# Fitting a nanobody to an Omp19 domain protein

The target is an alkaline proteinase inhibitor/outer membrane lipoprotein Omp19 domain-containing protein from Hyphomicrobiales.

Target sequence: MKTHLRLAGALIAAFAASPAFSAQEPFLPAEKAAAILADGAPWSALAPDGKALKVTLAKDGTGSIRGPMPFALSVSWTVKGDAMCISGKMGTHCLRFRPVPGGLQGWDGDKPDLKFSR

Starting nanobody, numbered sequentially along the chain: QWQLVESGGGLVQAGGSLRLSCTASGRTLNMGLLGWYRQTAGNEREWVAFIFDPDEIIYADSVKGRFTISRDNAKNTVYLQMNSLKPEDTAVYYCARFEFTGFFIFSLDYWGQGTPVTVSS

Structure prediction before any mutation:
């Protein structure tokens, strides 16, 4: 008579340790990340140092970035291997992407980078 | 150590011209990370023109067609040629350098001391 109530408690505790806390989503194929990000509408992007950007990427490989400056910078983008690479006069920035709530988290190798959200 | 020195300001009649210079010392100018701001009394500084390398130049709407920004890398200098000057162009003009901090972000690094421009009617 003492054993049946404790089994119910064990089932509840097992569900509280869901694997969603311990695992990240796998990296998207770069073409899928590009299809999501390069839709012609602006994304909010957050850098690891807390600086915010507006990023607009078009399907034709063009785009613009607006940071703290009073004007936008023209960029281009392409898929290169498993990464999406954004290029401007200042250089090229290549990221792989994982889905996160509200958007995509960019990664530069093993380091978190720009987080895109809407 | 960076230092930006503006020169070429002065008094000029409306319709006249001035050429401002901004010379950097301590290091060479890089990829067009220089620009011009101006400030009238009692107001915040407003941007005027920026140059990234020779191929990308951006002007504020209020100066398009009248002002021209250029650079001379051999002299480590950026110029602002101001034509068809108006009384509302009266301001202290500042050269500014932005540093590229990554993630396609430029952060303001240095201001010059400013050069005053007065346009009389």
């Amino acid at each position: 008579m003492k054993t049946h109530l404790r089994l119910a408690g064990a089932l509840i505790a097992a569900f509280a340790a869901s694997p969603a806390f311990s695992a990240q989503e796998p990296f998207l194929p770069a073409e899928k990340a590009a299809a999501i990000l390069a839709d012609g509408a602006p994304w909010s992007a957050l850098a690891p140092d807390g600086k915010a950007l507006k990023v607009t990427l078009a399907k034709d490989g063009t785009g613009s970035i607006r940071g703290p400056m009073p004007f936008a910078l023209s960029v281009s983008w392409t898929v290169k291997g498993d990464a999406m690479c954004i290029s401007g006069k200042m250089g090229t920035h290549c990221l792989r992407f994982r889905p996160v709530p509200g958007g995509l988290q960019g990664w530069d190798g093993d380091k978190p980078d720009l987080k895109f959200s809407r | 150590q960076w230092q930006l020195v503006e020169s070429g300001g002065g008094l000029v009649q409306a319709g006249g011209s001035l050429r401002l210079s901004c010379t950097a010392s301590g290091r060479t100018l890089n990829m067009g990370l220089l620009g011009w701001y101006r400030q009238t009394a009692g107001n915040e500084r407003e941007w005027v023109a920026f140059i990234f390398d020779p191929d990308e130049i951006i002007y504020a709407d209020s100066v398009k067609g009248r002002f021209t920004i250029s650079r001379d890398n051999a002299k480590n200098t950026v110029y602002l040629q101001m034509n068809s000057l108006k009384p509302e162009d009266t301001a202290v003009y500042y050269c500014a350098r932005f540093e590229f901090t990554g993630f396609f972000i430029f952060s303001l690094d240095y201001w010059g001391q400013g050069t005053p421009v007065t346009v009389s009617s």

All structures and binding outcomes here are computational predictions, not measurements.

## CDR3, CDR1 and their target neighbours

The first trial is S107T, and predicted binding is essentially unchanged. The binder's Ser107, in CDR3, only grazes target Lys51. Threonine adds a methyl group and makes fuller contact with that lysine, but to no clear benefit. The starting design remains the reference, the best design so far and the one on which each new mutation is made.

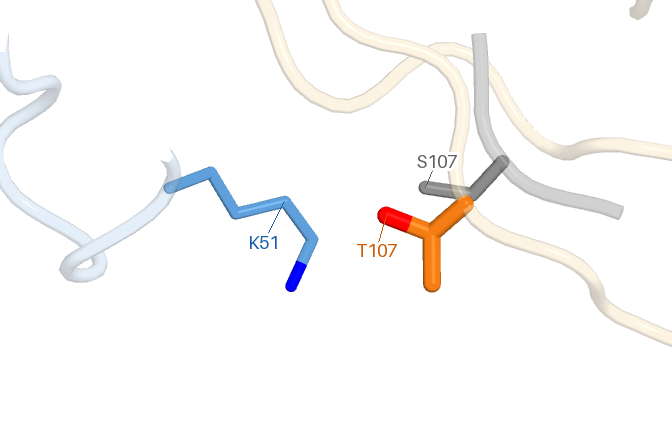
S107T beside target Lys51, with the old side chain in gray, the new one in orange and the target in blue. Each close-up shows one of several predicted models, with close polar atoms joined by dashes; only those that persist from model to model count as bonds in the text.

With F106W, computed binding stays about level. The binder's Phe106, also in CDR3, lies against target Met69, Leu73 and Met90, a greasy patch suited to a phenyl ring. The larger tryptophan cannot be placed reliably, so its contacts are unknown, and phenylalanine stays.

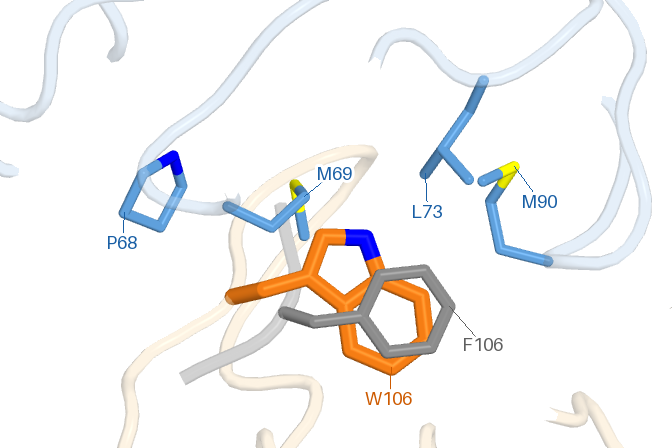
F106W with target Pro68, Met69, Leu73 and Met90.

F100V leaves the modelled interaction about as strong as before. Phenylalanine and valine at this CDR3 position both touch target Met90, which suggests that a small hydrophobic group is enough to maintain the contact. The mutation is not kept.

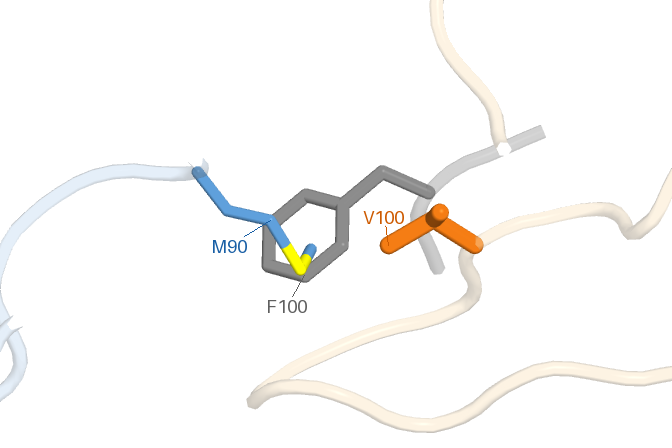
F100V next to target Met90.

In CDR1, M31S comes out even with the reference in the prediction. The binder's Met31 just brushes target Lys89, and serine makes no consistent contact with the target. There is apparently little to lose here, and the reference stands.

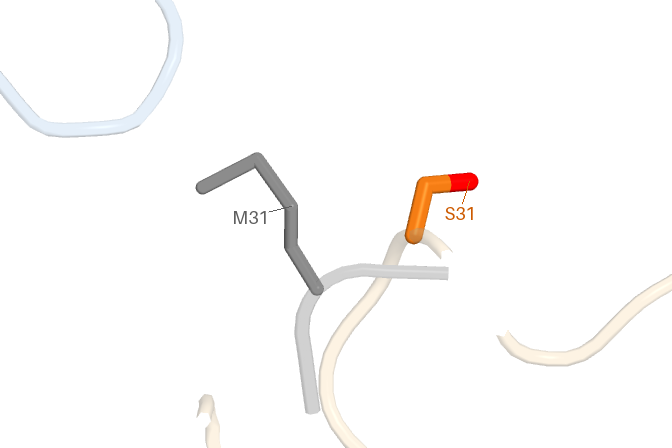
M31S, with the old binder overlaid on the new pose and no target residue near enough to draw.

Next is F100Y, and computed binding goes up. Tyrosine rests against target Met90 as phenylalanine does, so the contacts do not explain the gain. Since valine and phenylalanine perform alike, the benefit may come from the hydroxyl, which could suit a partly exposed site. Tyr100 enters the reference.

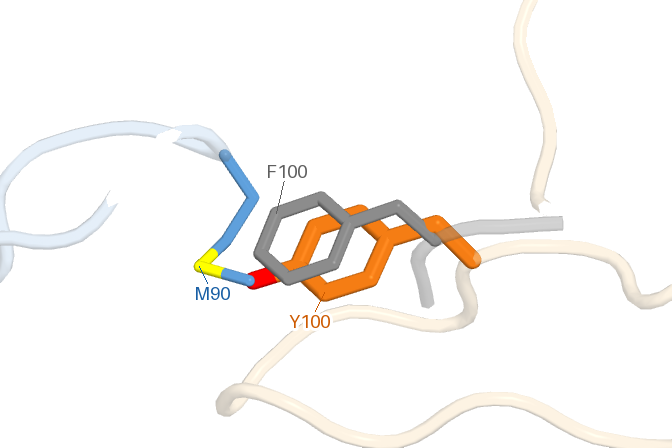
F100Y next to target Met90.

## CDR2 and the flanks of CDR3

F52L makes no real difference to predicted binding. In the reference, the binder's Phe52 reaches from CDR2 to target Lys89 and Met90. Leucine keeps only Lys89, while the binder's Glu56 gains a hydrogen bond to the backbone of target Ser74. The loss and gain may offset each other, and Phe52 is retained.

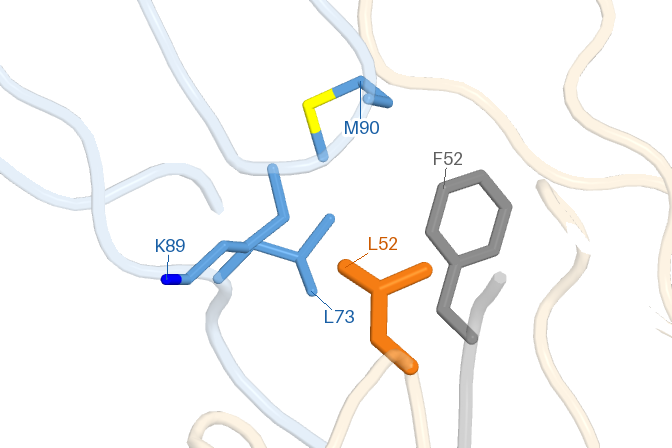
F52L among target Leu73, Lys89 and Met90.

S107T is tried again, now alongside the binder's Tyr100, and the modelled interaction gets stronger. Serine and threonine both merely skim target Lys51, so no new contact accounts for this. The branched threonine might steady CDR3, but its neutral result earlier suggests that any such effect depends on the surrounding sequence. Thr107 is carried forward.

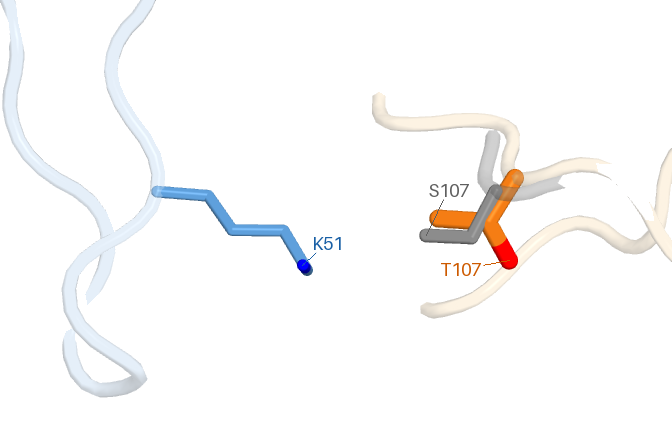
S107T near target Lys51.

F98Y, at the base of CDR3, comes out ahead in the prediction. Either ring sits against target Met69, whose flexible, sulfur-containing side chain is a good partner for aromatics. The added hydroxyl may be more comfortable near water than a bare ring edge, though the unchanged contact leaves the reason open. The reference takes on Tyr98.

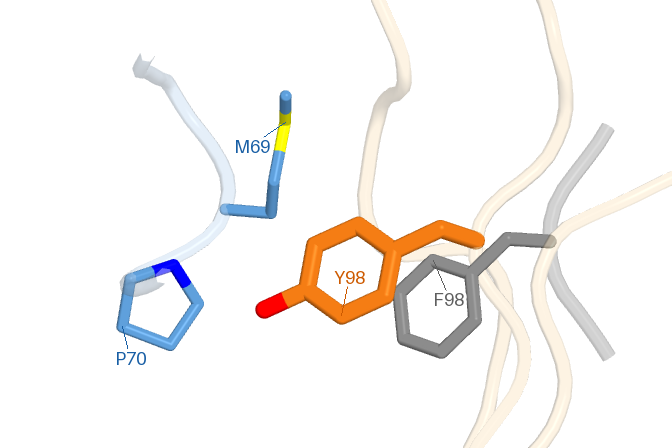
F98Y with target Met69 and Pro70.

## CDR2 around target Phe71

With F50Y, predicted binding is reduced. Both side chains at this CDR2 position meet Phe71 in a target loop, and the binder's Thr107 even gains fuller contact with target Lys51. The contacts offer no clear cause, but the hydroxyl may be entering a nonpolar space without a hydrogen-bond partner. Phe50 stays: the same substitution can have opposite effects at different sites.

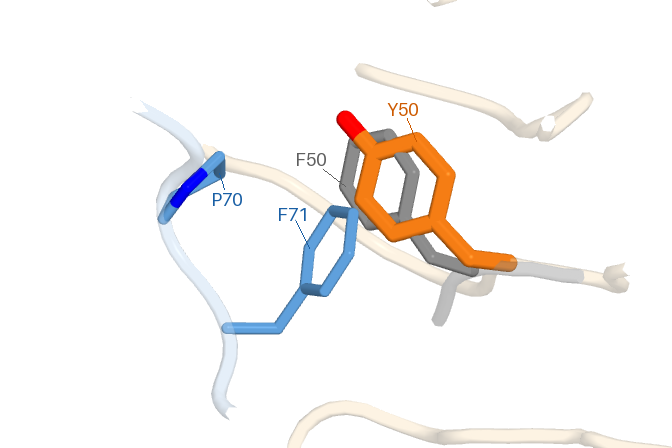
F50Y facing target Pro70 and Phe71.

I58E makes the modelled interaction weaker. The binder's Ile58 lies against target Phe71 and Leu73, whereas glutamate keeps only Phe71. Losing hydrophobic contact and placing a charge beside these oily side chains are both likely to be costly, so the reference keeps isoleucine.

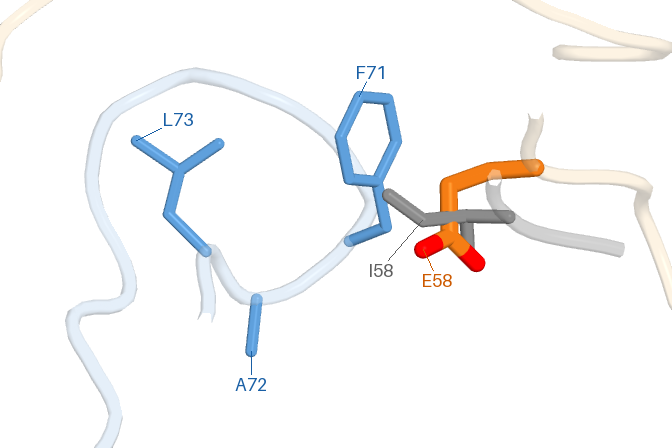
I58E beside target Phe71, Ala72 and Leu73.

## The middle of CDR3

After F103V, computed binding goes down sharply. The binder's Phe103 spans target Ala47, Pro48, His93, Asp113 and Leu114, while valine reaches only His93 and Leu114. Its neighbours are affected too: binder Phe104 loses target Leu114, and binder Ile105 loses target Pro68. A new contact between binder Asp53 and target Lys89 does not compensate. This site seems to need a large ring to bridge separate stretches of the target chain, and Phe103 is kept.

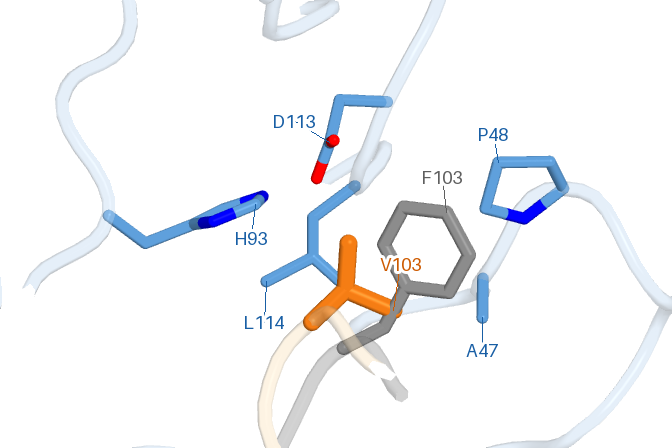
F103V amid target Ala47, Pro48, His93, Asp113 and Leu114.

The next trial is I105T, and predicted binding is improved. The binder's Ile105 touches target Lys51, Leu53 and Pro68; threonine retains only Lys51, and binder Phe104 loses target Leu114. Elsewhere, however, the binder's Leu33, Tyr98 and Thr101 pick up target Met69, Pro68 and Lys51, respectively. A smaller, more polar residue may suit the lysine's surroundings and let the rest of the nanobody settle closer. Thr105 joins the reference.

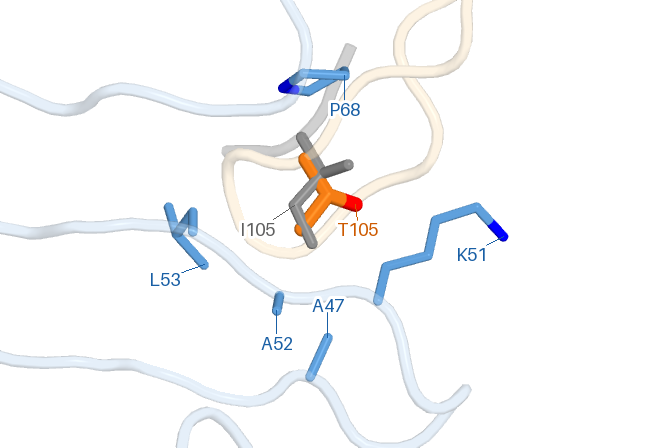
I105T with target Ala47, Lys51, Ala52, Leu53 and Pro68.

## CDR2 and the base of CDR3 along the target's loops

F52L is repeated on this reference, and computed binding holds roughly steady. Leucine again keeps target Lys89 and gives up Met90, this time with no new hydrogen bond elsewhere. That suggests the Met90 contact from this position is dispensable in itself. The mutation is not adopted.

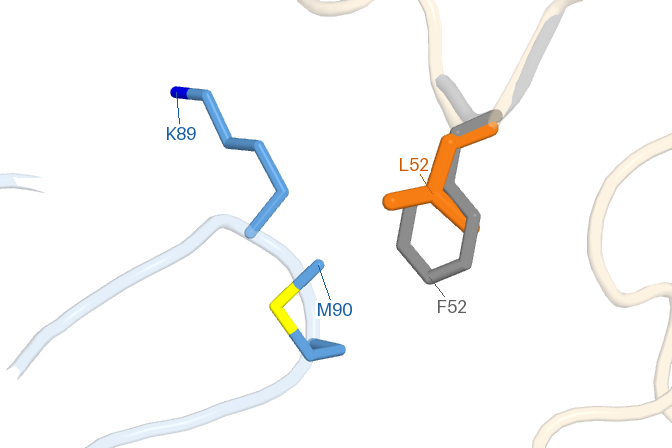
F52L near target Lys89 and Met90.

I58E also returns, and it comes out far behind in the prediction. Glutamate once more holds target Phe71 but loses Leu73. Meanwhile, binder Thr105 gains target Leu53, and binder Thr101 parts from target Lys51. A setback in both backgrounds supports the idea that this site prefers a nonpolar side chain, and Ile58 remains.

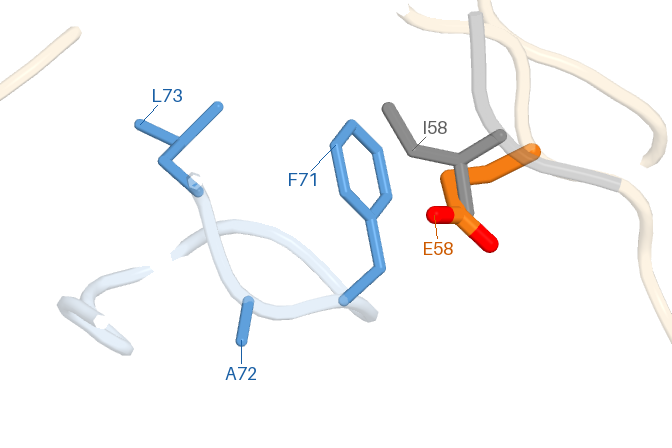
I58E alongside target Phe71, Ala72 and Leu73.

With F52I, the modelled interaction gets much weaker. Isoleucine leaves target Lys89 and Met90 for Leu73. The binder's Leu33 loses target Phe71 and Leu73, and its Tyr98 loses target Pro68. Binder Thr105 gains a hydrogen bond to target Asp49 and a contact with target Leu53, but these do not rescue the design. Because leucine is the same size and is tolerated, shape is the likely problem: isoleucine branches next to the backbone and may disturb nearby packing. The reference keeps Phe52.

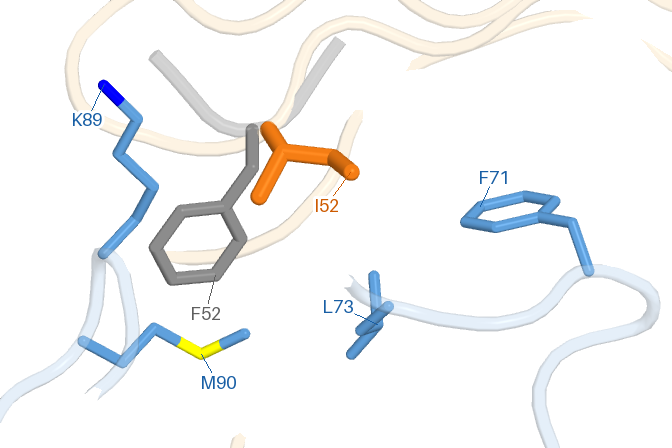
F52I among target Phe71, Leu73, Lys89 and Met90.

Y98T greatly reduces predicted binding. The binder's Tyr98 rests on target Pro68 and Met69, while the threonine variant's structure is too uncertain to assign contacts. A short side chain plausibly cannot cover this loop as phenylalanine or tyrosine can, so the mutation is discarded.

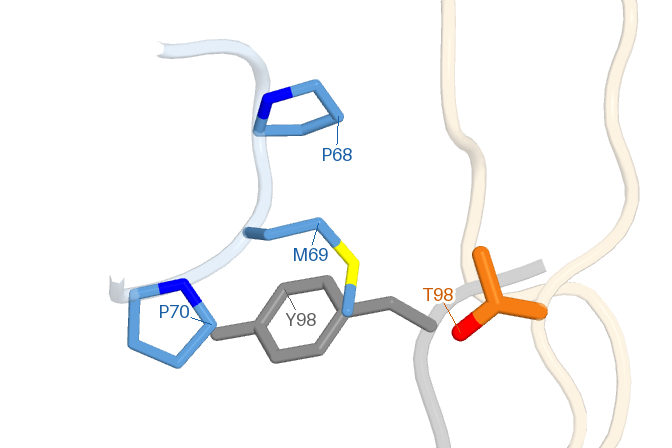
Y98T with target Pro68, Met69 and Pro70.

## The interface as a whole

The best design is F98Y/F100Y/I105T/S107T. It comes out far ahead of the starting nanobody in the prediction, and its interface is modelled with confidence.

Final sequence: QWQLVESGGGLVQAGGSLRLSCTASGRTLNMGLLGWYRQTAGNEREWVAFIFDPDEIIYADSVKGRFTISRDNAKNTVYLQMNSLKPEDTAVYYCARYEYTGFFTFTLDYWGQGTPVTVSS

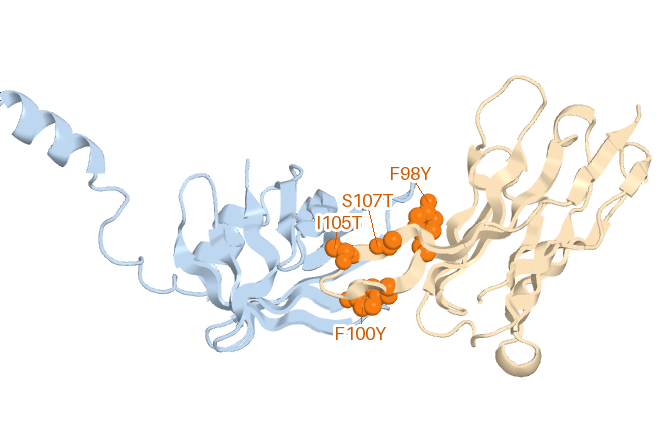
The final complex, with the target in pale blue, the binder in pale orange and the side chains that differ from the start as orange spheres.

The predictions favor a largely hydrophobic binding face built around an aromatic CDR3. The binder's Phe103 covers target Ala47, Pro48, His93 and Asp113, and appears to need its bulk. Binder Phe104 meets target Ile65, Val75, Ile86, Met90 and His93, though no trial tests it. Binder Phe106 lies across target Pro68, Met69, Leu73 and Met90, and enlarging it to tryptophan brings no predicted gain.

Around target Phe71, the modelled interface relies on the binder's Leu33, framework Trp47, Phe50 and Ile58, with nonpolar side chains preferred at 50 and 58. Binder position 52 accepts phenylalanine or leucine beside target Lys89. Hydroxyl-bearing residues are favored at selected CDR3 sites: tyrosine at 98 and 100 against the target's methionines, and threonine at 105 and 107 near target Lys51, although Thr107 helps only in the trial with Tyr100 present.

The changes to avoid, by these predictions, are tyrosine at binder position 50, isoleucine at 52, glutamate at 58, and small side chains in place of the rings at 98 and 103.